# Fitting an antibody to an arginine-rich helix-turn-helix protein

A surface crowded with arginines poses a chemical problem: its charges need partners, while the hydrocarbon stems and small residues between them need close packing. This antibody Fv faced such a site on a helix-turn-helix DNA-binding protein from Caudoviricetes. All structures and binding outcomes here were computed, and none was tested experimentally.

Target: MKPSAVLTPEGLDSLITTQEAAALCGVSAATIRTWANRGYVDTQGVGRRLEPKGRDRQGRNLYLLLDVAKAENATRMRRARRV

Starting antibody: VH: QVQLPESGPRLVKPSETLSLTCSVSGESITNKFYLWTWIRQHPGKGLEWIGNIDYNGRTDYSPSLKTRLTISIDTSKNQFYLRLNSATAADTAVYYCARVDDFRDPDGDPAAVIDVWGQGTTVTVSS VL: DIVMTQSPLSLPVTPGEPASISCRSSQSLLDTLGNNHLDWYLQKPGQSPQLLIYLASKRYSGVPDRFSGSGSGTYFTLKISRVEAEDVGVYYCMQTLEDPHTFGQGTKVEIK

A model of the two together, with the target as the first chain:
Amino acid sequence: MKPSAVLTPEGLDSLITTQEAAALCGVSAATIRTWANRGYVDTQGVGRRLEPKGRDRQGRNLYLLLDVAKAENATRMRRARRV
Amino acid sequence: QVQLPESGPRLVKPSETLSLTCSVSGESITNKFYLWTWIRQHPGKGLEWIGNIDYNGRTDYSPSLKTRLTISIDTSKNQFYLRLNSATAADTAVYYCARVDDFRDPDGDPAAVIDVWGQGTTVTVSS
Amino acid sequence: DIVMTQSPLSLPVTPGEPASISCRSSQSLLDTLGNNHLDWYLQKPGQSPQLLIYLASKRYSGVPDRFSGSGSGTYFTLKISRVEAEDVGVYYCMQTLEDPHTFGQGTKVEIK
């Protein structure tokens, strides 16, 4: 089942926290931190990082929903191909 | 070797603030791959996660404690702290500080585990 | 909150025999990438807890191979193939899929 996702008014341009990204992707917050701090391999085999696009007033990192979706898709596709 | 001794008063009166210090040795508290965590163990019961803090001061709190809870960090002293306001007898527990290591395992899977625990300190809330 | 329920709560064992502990979660711990966010810890008498198994089935570095974890979704098992005297203590499962992270109530393993 896909994780429960709530589209924001900004759609894929939305800025979201680590916890929001985890909930939308149906993964742990640790997984999101790993994409940001250690990176992931994209669908072309290239190492990428989930880069923050800003901070909220509490100092939490904000990520672009589109970037989170790219990291999720790439990670899911790579895991599906493992033997 | 990394050690995480807890310190602070062992007796706290009801309604007062429970305050603990975790002194991190053997490793810098500023490592971006670690979360610094408080966990408590109630008498004759199991473990309860309290919350964590990263090197930039970002916190996650247990919802049941959030209104009374402050976790803070001082990178210059290599320490992080627990403050729990309005203590009651239900807060009597052994308190552990701990390190969460965010890593990528040999299969490439993201993991976060508590890999280092302090020795624990008993705090009793009693009049 | 995700409720973690362990069984049995007390497990007397004979050295050399197998032992099995179960852990149930009130919600699935399986993420959309196929990982189960369930860890197992052992707290030996007078010590702090120590990690045994992460991601349901993966043995942490330095953990003897007599310990194994299995399960997915809402039901998980820790097995000790041949119990040794040093394996006594309280075993906890812990979920880390979502906040608050929650533990089972513990299973006390002791020698008969």

Numbering runs sequentially along each chain. Each mutant was built from the current lead and compared with it.

## Heavy-chain Gly108→Asp

Gly108, in CDR-H3, only grazed target Arg82. The modelled interface deteriorated sharply with aspartate, and no reliable pose emerged despite the nearby positive charge.

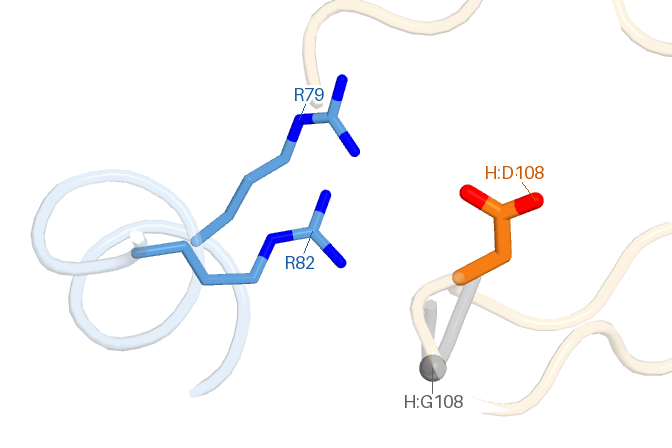
Heavy-chain Gly108→Asp overlaid on the lead's pose near Arg79 and Arg82, with the old side chain gray, the new orange and target residues blue. Dashes in these pictures mark polar contacts in a single prediction; the description keeps to bonds found in a majority of the models.

## Heavy-chain Gly108→Lys

Lysine next replaced the same glycine beside target Arg82. It too was predicted to be severely damaging, leaving no dependable pose. Since both charges failed, the loop may need glycine's small size or backbone freedom.

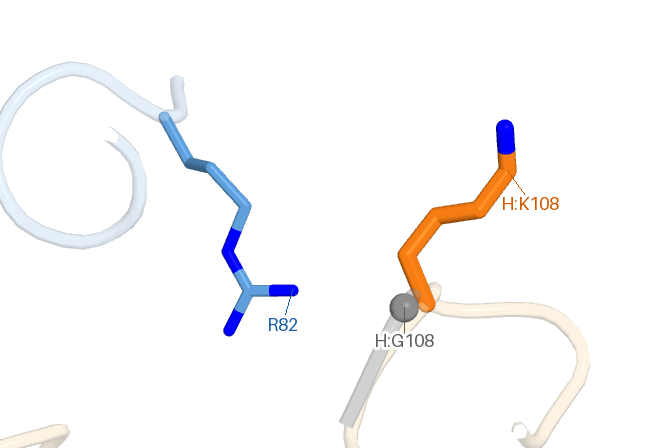
Heavy-chain Gly108→Lys overlaid on the lead's pose near Arg82.

## Light-chain Gly34→Asp

In CDR-L1, the Gly34 backbone hydrogen-bonded to target Arg79. Aspartate was expected to enhance affinity, and this mutant became the lead. Yet Asp34 only brushed Arg79, and heavy-chain Asp60 lost its bond to target Gln19. The contacts did not explain the gain, though general charge attraction may have helped.

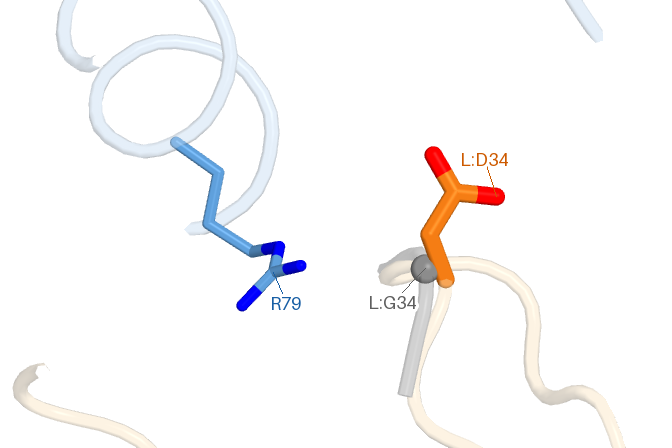
Light-chain Gly34→Asp with target Arg79.

## Heavy-chain Arg58→Ile and Asp102→Glu

Arg58, in CDR-H2, touched target Gly59 and hydrogen-bonded to Asn61, but lay near the like-charged Arg55. Asp102, in CDR-H3, formed a salt bridge with target Arg33 and a backbone hydrogen bond to Arg38.

The modelled interface improved, and both mutations were carried forward. Ile58 packed against target Gly59 and Arg60, while Glu102 kept both bonds and added packing on Ala30 and Arg33. Heavy-chain Asp60 also regained target Gln19. Reduced repulsion, glutamate's longer reach or both could have been responsible.

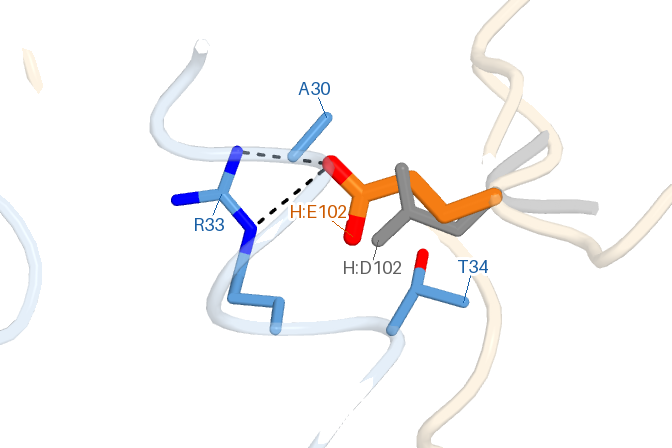
Heavy-chain Asp102→Glu with target Ala30, Arg33 and Thr34.

## Heavy-chain Glu102→His

Glu102 lay against target Ala30 and Arg33, pairing with the latter's charge. Histidine was predicted to weaken binding. It preserved the packing and backbone bond but lost the salt bridge, suggesting that the negative charge mattered.

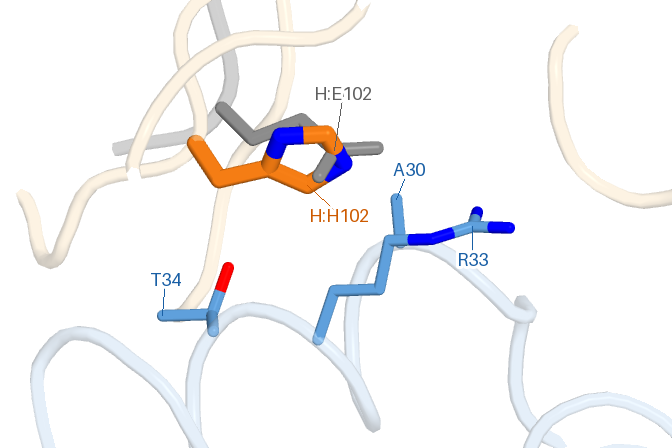
Heavy-chain Glu102→His with target Ala30, Arg33 and Thr34.

## Heavy-chain Pro110→Ala

Pro110, in CDR-H3, rested on target Thr31 and Thr34. Alanine was predicted to be tolerated, without displacing the lead. It touched both threonines, so the ring appeared dispensable.

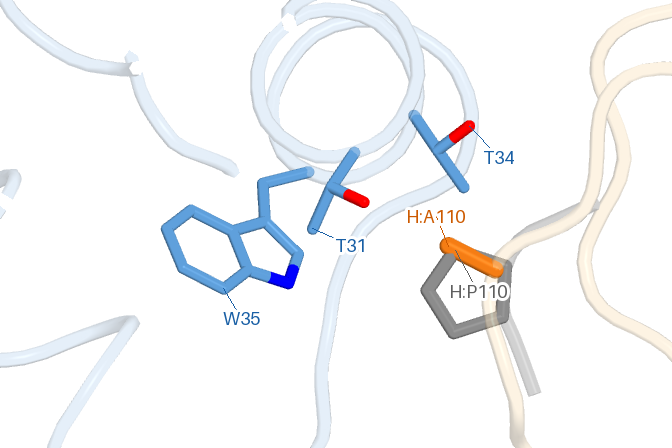
Heavy-chain Pro110→Ala with target Thr31, Thr34 and Trp35.

## Heavy-chain Arg104→Gly and light-chain Leu33→Pro

Arg104, in CDR-H3, packed on target Thr34 and Arg38. Leu33, in CDR-L1, contacted target Val27, Thr75 and Arg76, and its backbone bonded to Arg79. The mutant was expected to be a much weaker binder and had no credible pose. Glycine removes a side chain and proline constrains the backbone, so either could have disrupted its loop.

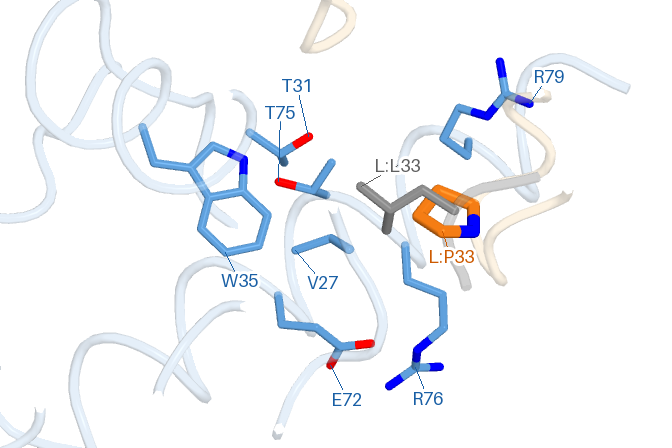
Light-chain Leu33→Pro overlaid on the lead's pose near Val27, Thr75, Arg76 and Arg79.

## Heavy-chain Asp60→Arg and Asp109→Ser

Asp60, in CDR-H2, hydrogen-bonded to target Gln19, while Asp109, in CDR-H3, formed salt bridges with Arg79 and Arg82. The pair was expected to reduce affinity greatly, and the pose became uncertain. Removing two acids and adding a base probably suited this positive surface poorly.

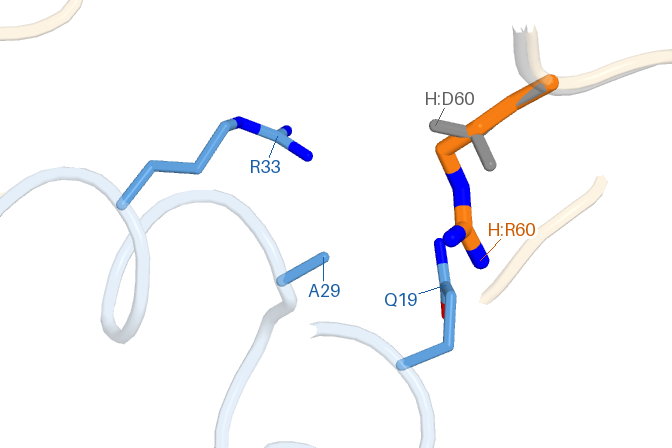
Heavy-chain Asp60→Arg overlaid on the lead's pose near Gln19, Ala29 and Arg33.

## Heavy-chain Glu102→Asn and light-chain His37→Glu

Glu102 held the salt bridge to target Arg33, whereas His37, in CDR-L1, hardly reached Ser28 and Thr31. The modelled interface deteriorated badly. Asn102 retained only its backbone bond to target Arg38, and Glu37 remained peripheral. The lost salt bridge plausibly contributed, although neither mutation was tested alone.

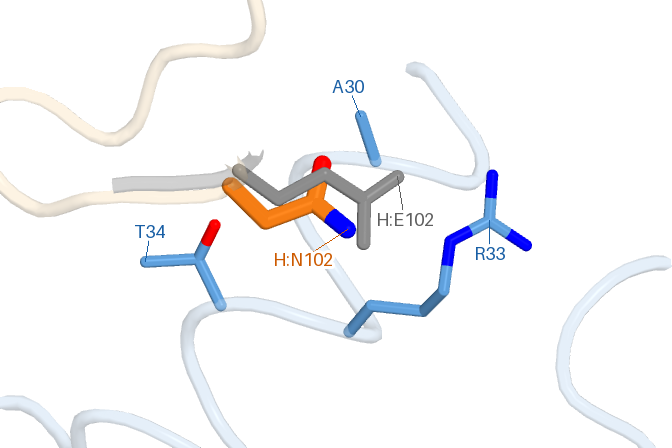
Heavy-chain Glu102→Asn with target Ala30, Arg33 and Thr34.

## Light-chain Leu33→Ile and Asp99→Glu

Leu33 nestled against target Val27, Thr75 and Arg76, and Asp99, in CDR-L3, hydrogen-bonded to Gln19. Predicted binding changed little, and the lead stayed. Ile33 traded target Val27 for Trp35, while Glu99 kept the Gln19 bond, as similar chemistry might allow.

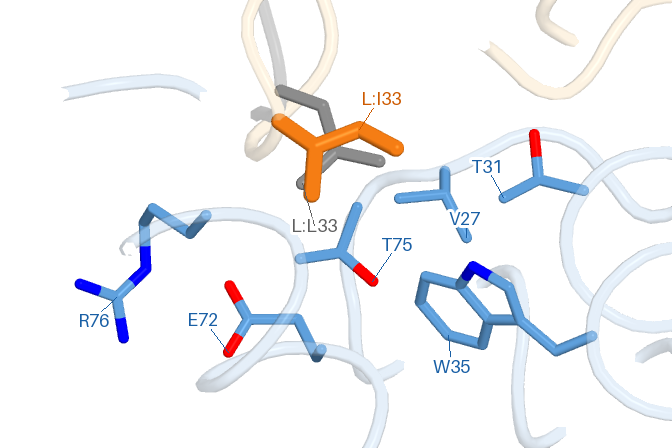
Light-chain Leu33→Ile with target Val27, Trp35, Thr75 and Arg76.

## Heavy-chain Asp107→Ser and light-chain Thr96→Ser

Asp107, in CDR-H3, bonded to target Arg82 through its backbone, and Thr96, in CDR-L3, skimmed Ser28. Both serines together were predicted to be tolerated but were not retained. The contacts persisted, probably because neither depended much on the original side chain.

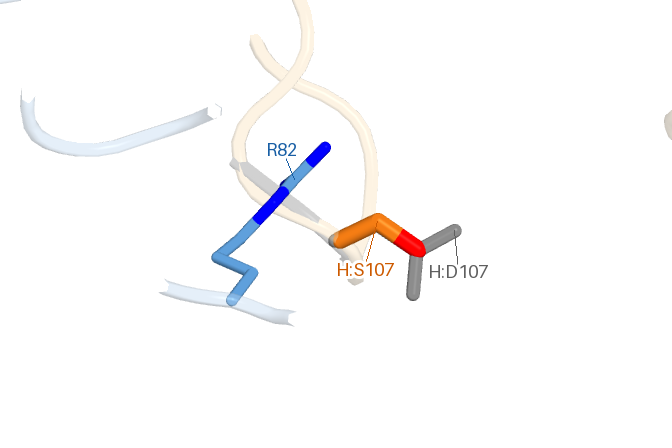
Heavy-chain Asp107→Ser with target Arg82.

## Heavy-chain Phe33→Leu and light-chain Asp31→Asn

Phe33, in CDR-H1, packed on target Asn37 and Arg38, and Asp31, in CDR-L1, on Val27. These mutations were predicted to weaken binding drastically, with no trustworthy pose. Losing an aromatic face beside arginine, or losing a negative charge, might have been the cause.

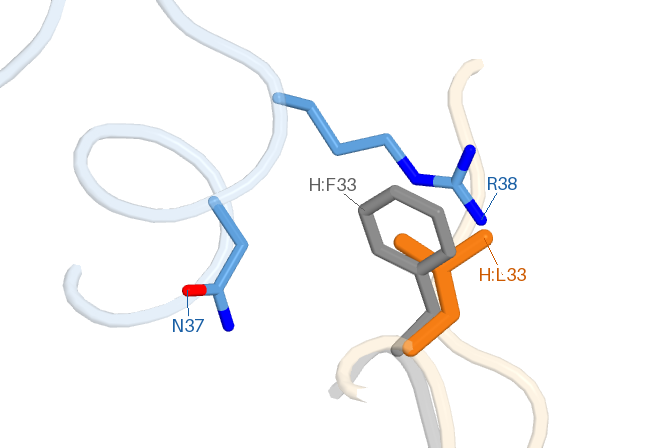
Heavy-chain Phe33→Leu overlaid on the lead's pose near Asn37 and Arg38.

## Light-chain Asp31→Asn and Leu97→Thr

Asp31 leaned on target Val27, while Leu97, in CDR-L3, lightly touched Val27 and Ser28. A far weaker binder was expected from this combination. Asn31 still packed on target Val27, Thr97 only grazed Ser28, and light-chain Asp99 lost its Gln19 bond. Asp31→Asn had now appeared in two heavy losses, which cast suspicion on it without isolating it.

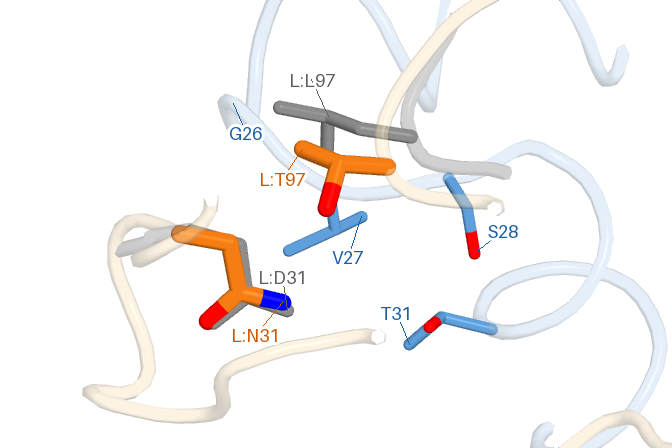
Light-chain Asp31→Asn and Leu97→Thr with target Gly26, Val27, Ser28 and Thr31.

## Heavy-chain Glu102→Asn and light-chain Leu33→Arg

Glu102 paired with target Arg33, and Leu33 sat against Val27, Thr75 and Arg76. The mutations were predicted to be highly damaging, and no convincing pose remained. Removing a salt-bridging acid while placing a positive charge near target Arg76 and Arg79 may have compounded the harm.

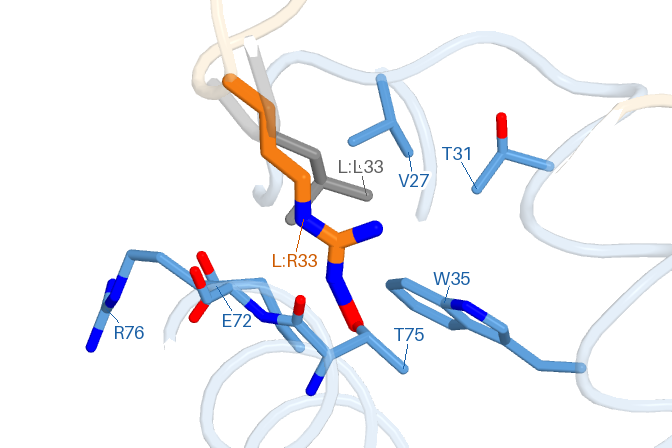
Light-chain Leu33→Arg with target Val27, Glu72, Thr75 and Arg76.

## Light-chain Leu33→Gln and Asp34→Gly

Leu33 packed on target Val27, Thr75 and Arg76, and in the current lead both it and Asp34 made backbone bonds to Arg79. This pair, which restored the original glycine, was predicted to strengthen binding and became the lead.

Gln33 kept leucine's contacts and added hydrogen bonds to target Glu72, Thr75 and the Arg76 backbone, while Gly34 still bonded to Arg79. A neutral amide plausibly suited this partly polar pocket, but the two effects were not separated.

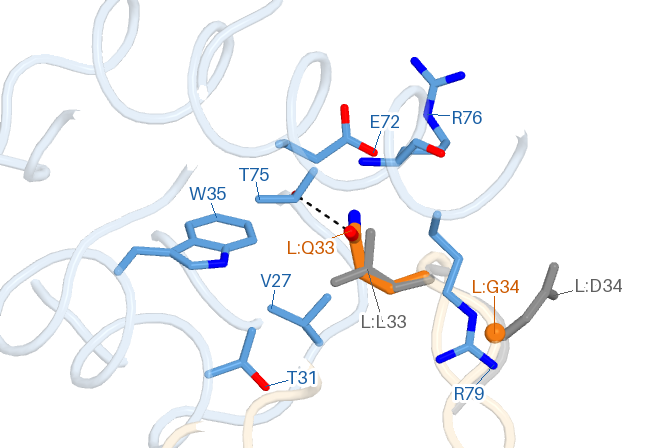
Light-chain Leu33→Gln and Asp34→Gly with target Val27, Glu72, Thr75, Arg76 and Arg79.

## Heavy-chain Phe103→His

Phe103, in CDR-H3, made glancing contact with target Thr34 and Arg38. Histidine left the modelled interface essentially unchanged and was not adopted. It only brushed target Arg38, consistent with a minor role here.

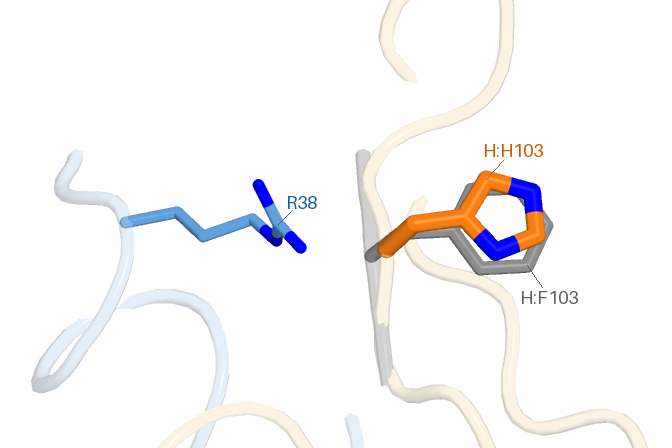
Heavy-chain Phe103→His with target Arg38.

## Heavy-chain Asp101→Ile and light-chain Gly34→Arg

Asp101, in CDR-H3, formed a salt bridge with target Arg38, and the Gly34 backbone bonded to Arg79. The mutant was expected to be a weaker binder. Ile101 scarcely touched target Arg38, while Arg34 kept the backbone bond and packed on Arg79. The lost salt bridge, the added positive charge or both probably outweighed that packing.

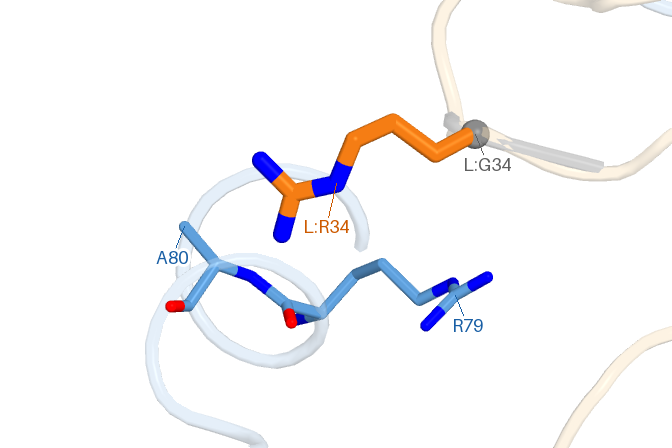
Light-chain Gly34→Arg with target Arg79 and Ala80.

## The final design

The best design carried heavy-chain Arg58→Ile and Asp102→Glu with light-chain Leu33→Gln. Its modelled interface was confident and greatly improved over the start.

Final antibody: VH: QVQLPESGPRLVKPSETLSLTCSVSGESITNKFYLWTWIRQHPGKGLEWIGNIDYNGITDYSPSLKTRLTISIDTSKNQFYLRLNSATAADTAVYYCARVDEFRDPDGDPAAVIDVWGQGTTVTVSS VL: DIVMTQSPLSLPVTPGEPASISCRSSQSLLDTQGNNHLDWYLQKPGQSPQLLIYLASKRYSGVPDRFSGSGSGTYFTLKISRVEAEDVGVYYCMQTLEDPHTFGQGTKVEIK

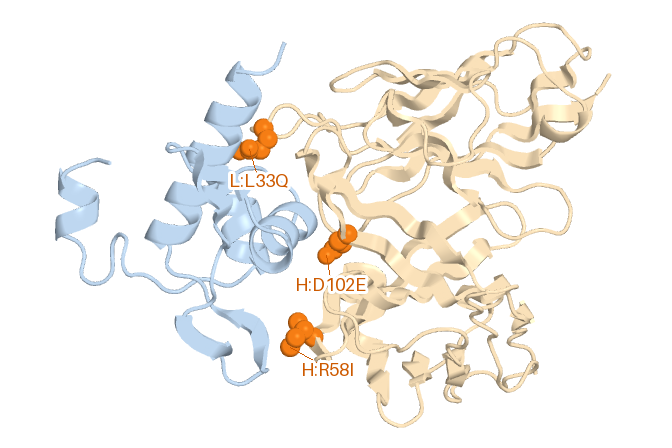
The final complex, with the target pale blue, the antibody pale orange and side chains differing from the start as orange spheres.

## What this target wants from a binder

The predictions favored acids facing the target's arginines: heavy-chain Asp101 at Arg38, Glu102 at Arg33, and Asp109 at Arg79 and Arg82. They also favored uncharged heavy-chain Ile58 against the target's Gly59–Arg60 strand, and light-chain Gln33 both packing and hydrogen-bonding around target Glu72, Thr75 and Arg76. Heavy-chain Phe33 and Asp60 and light-chain Asp31 seemed worth keeping, although most of this evidence came from paired mutations.

Modest changes were tolerated in the models at heavy-chain 103, 107 and 110 and light-chain 96 and 99. The predictions argued against replacing heavy-chain Gly108 with a charged residue, removing salt-bridging acids or adding positive charge near the target's arginines, and they suggested caution with proline at light-chain 33.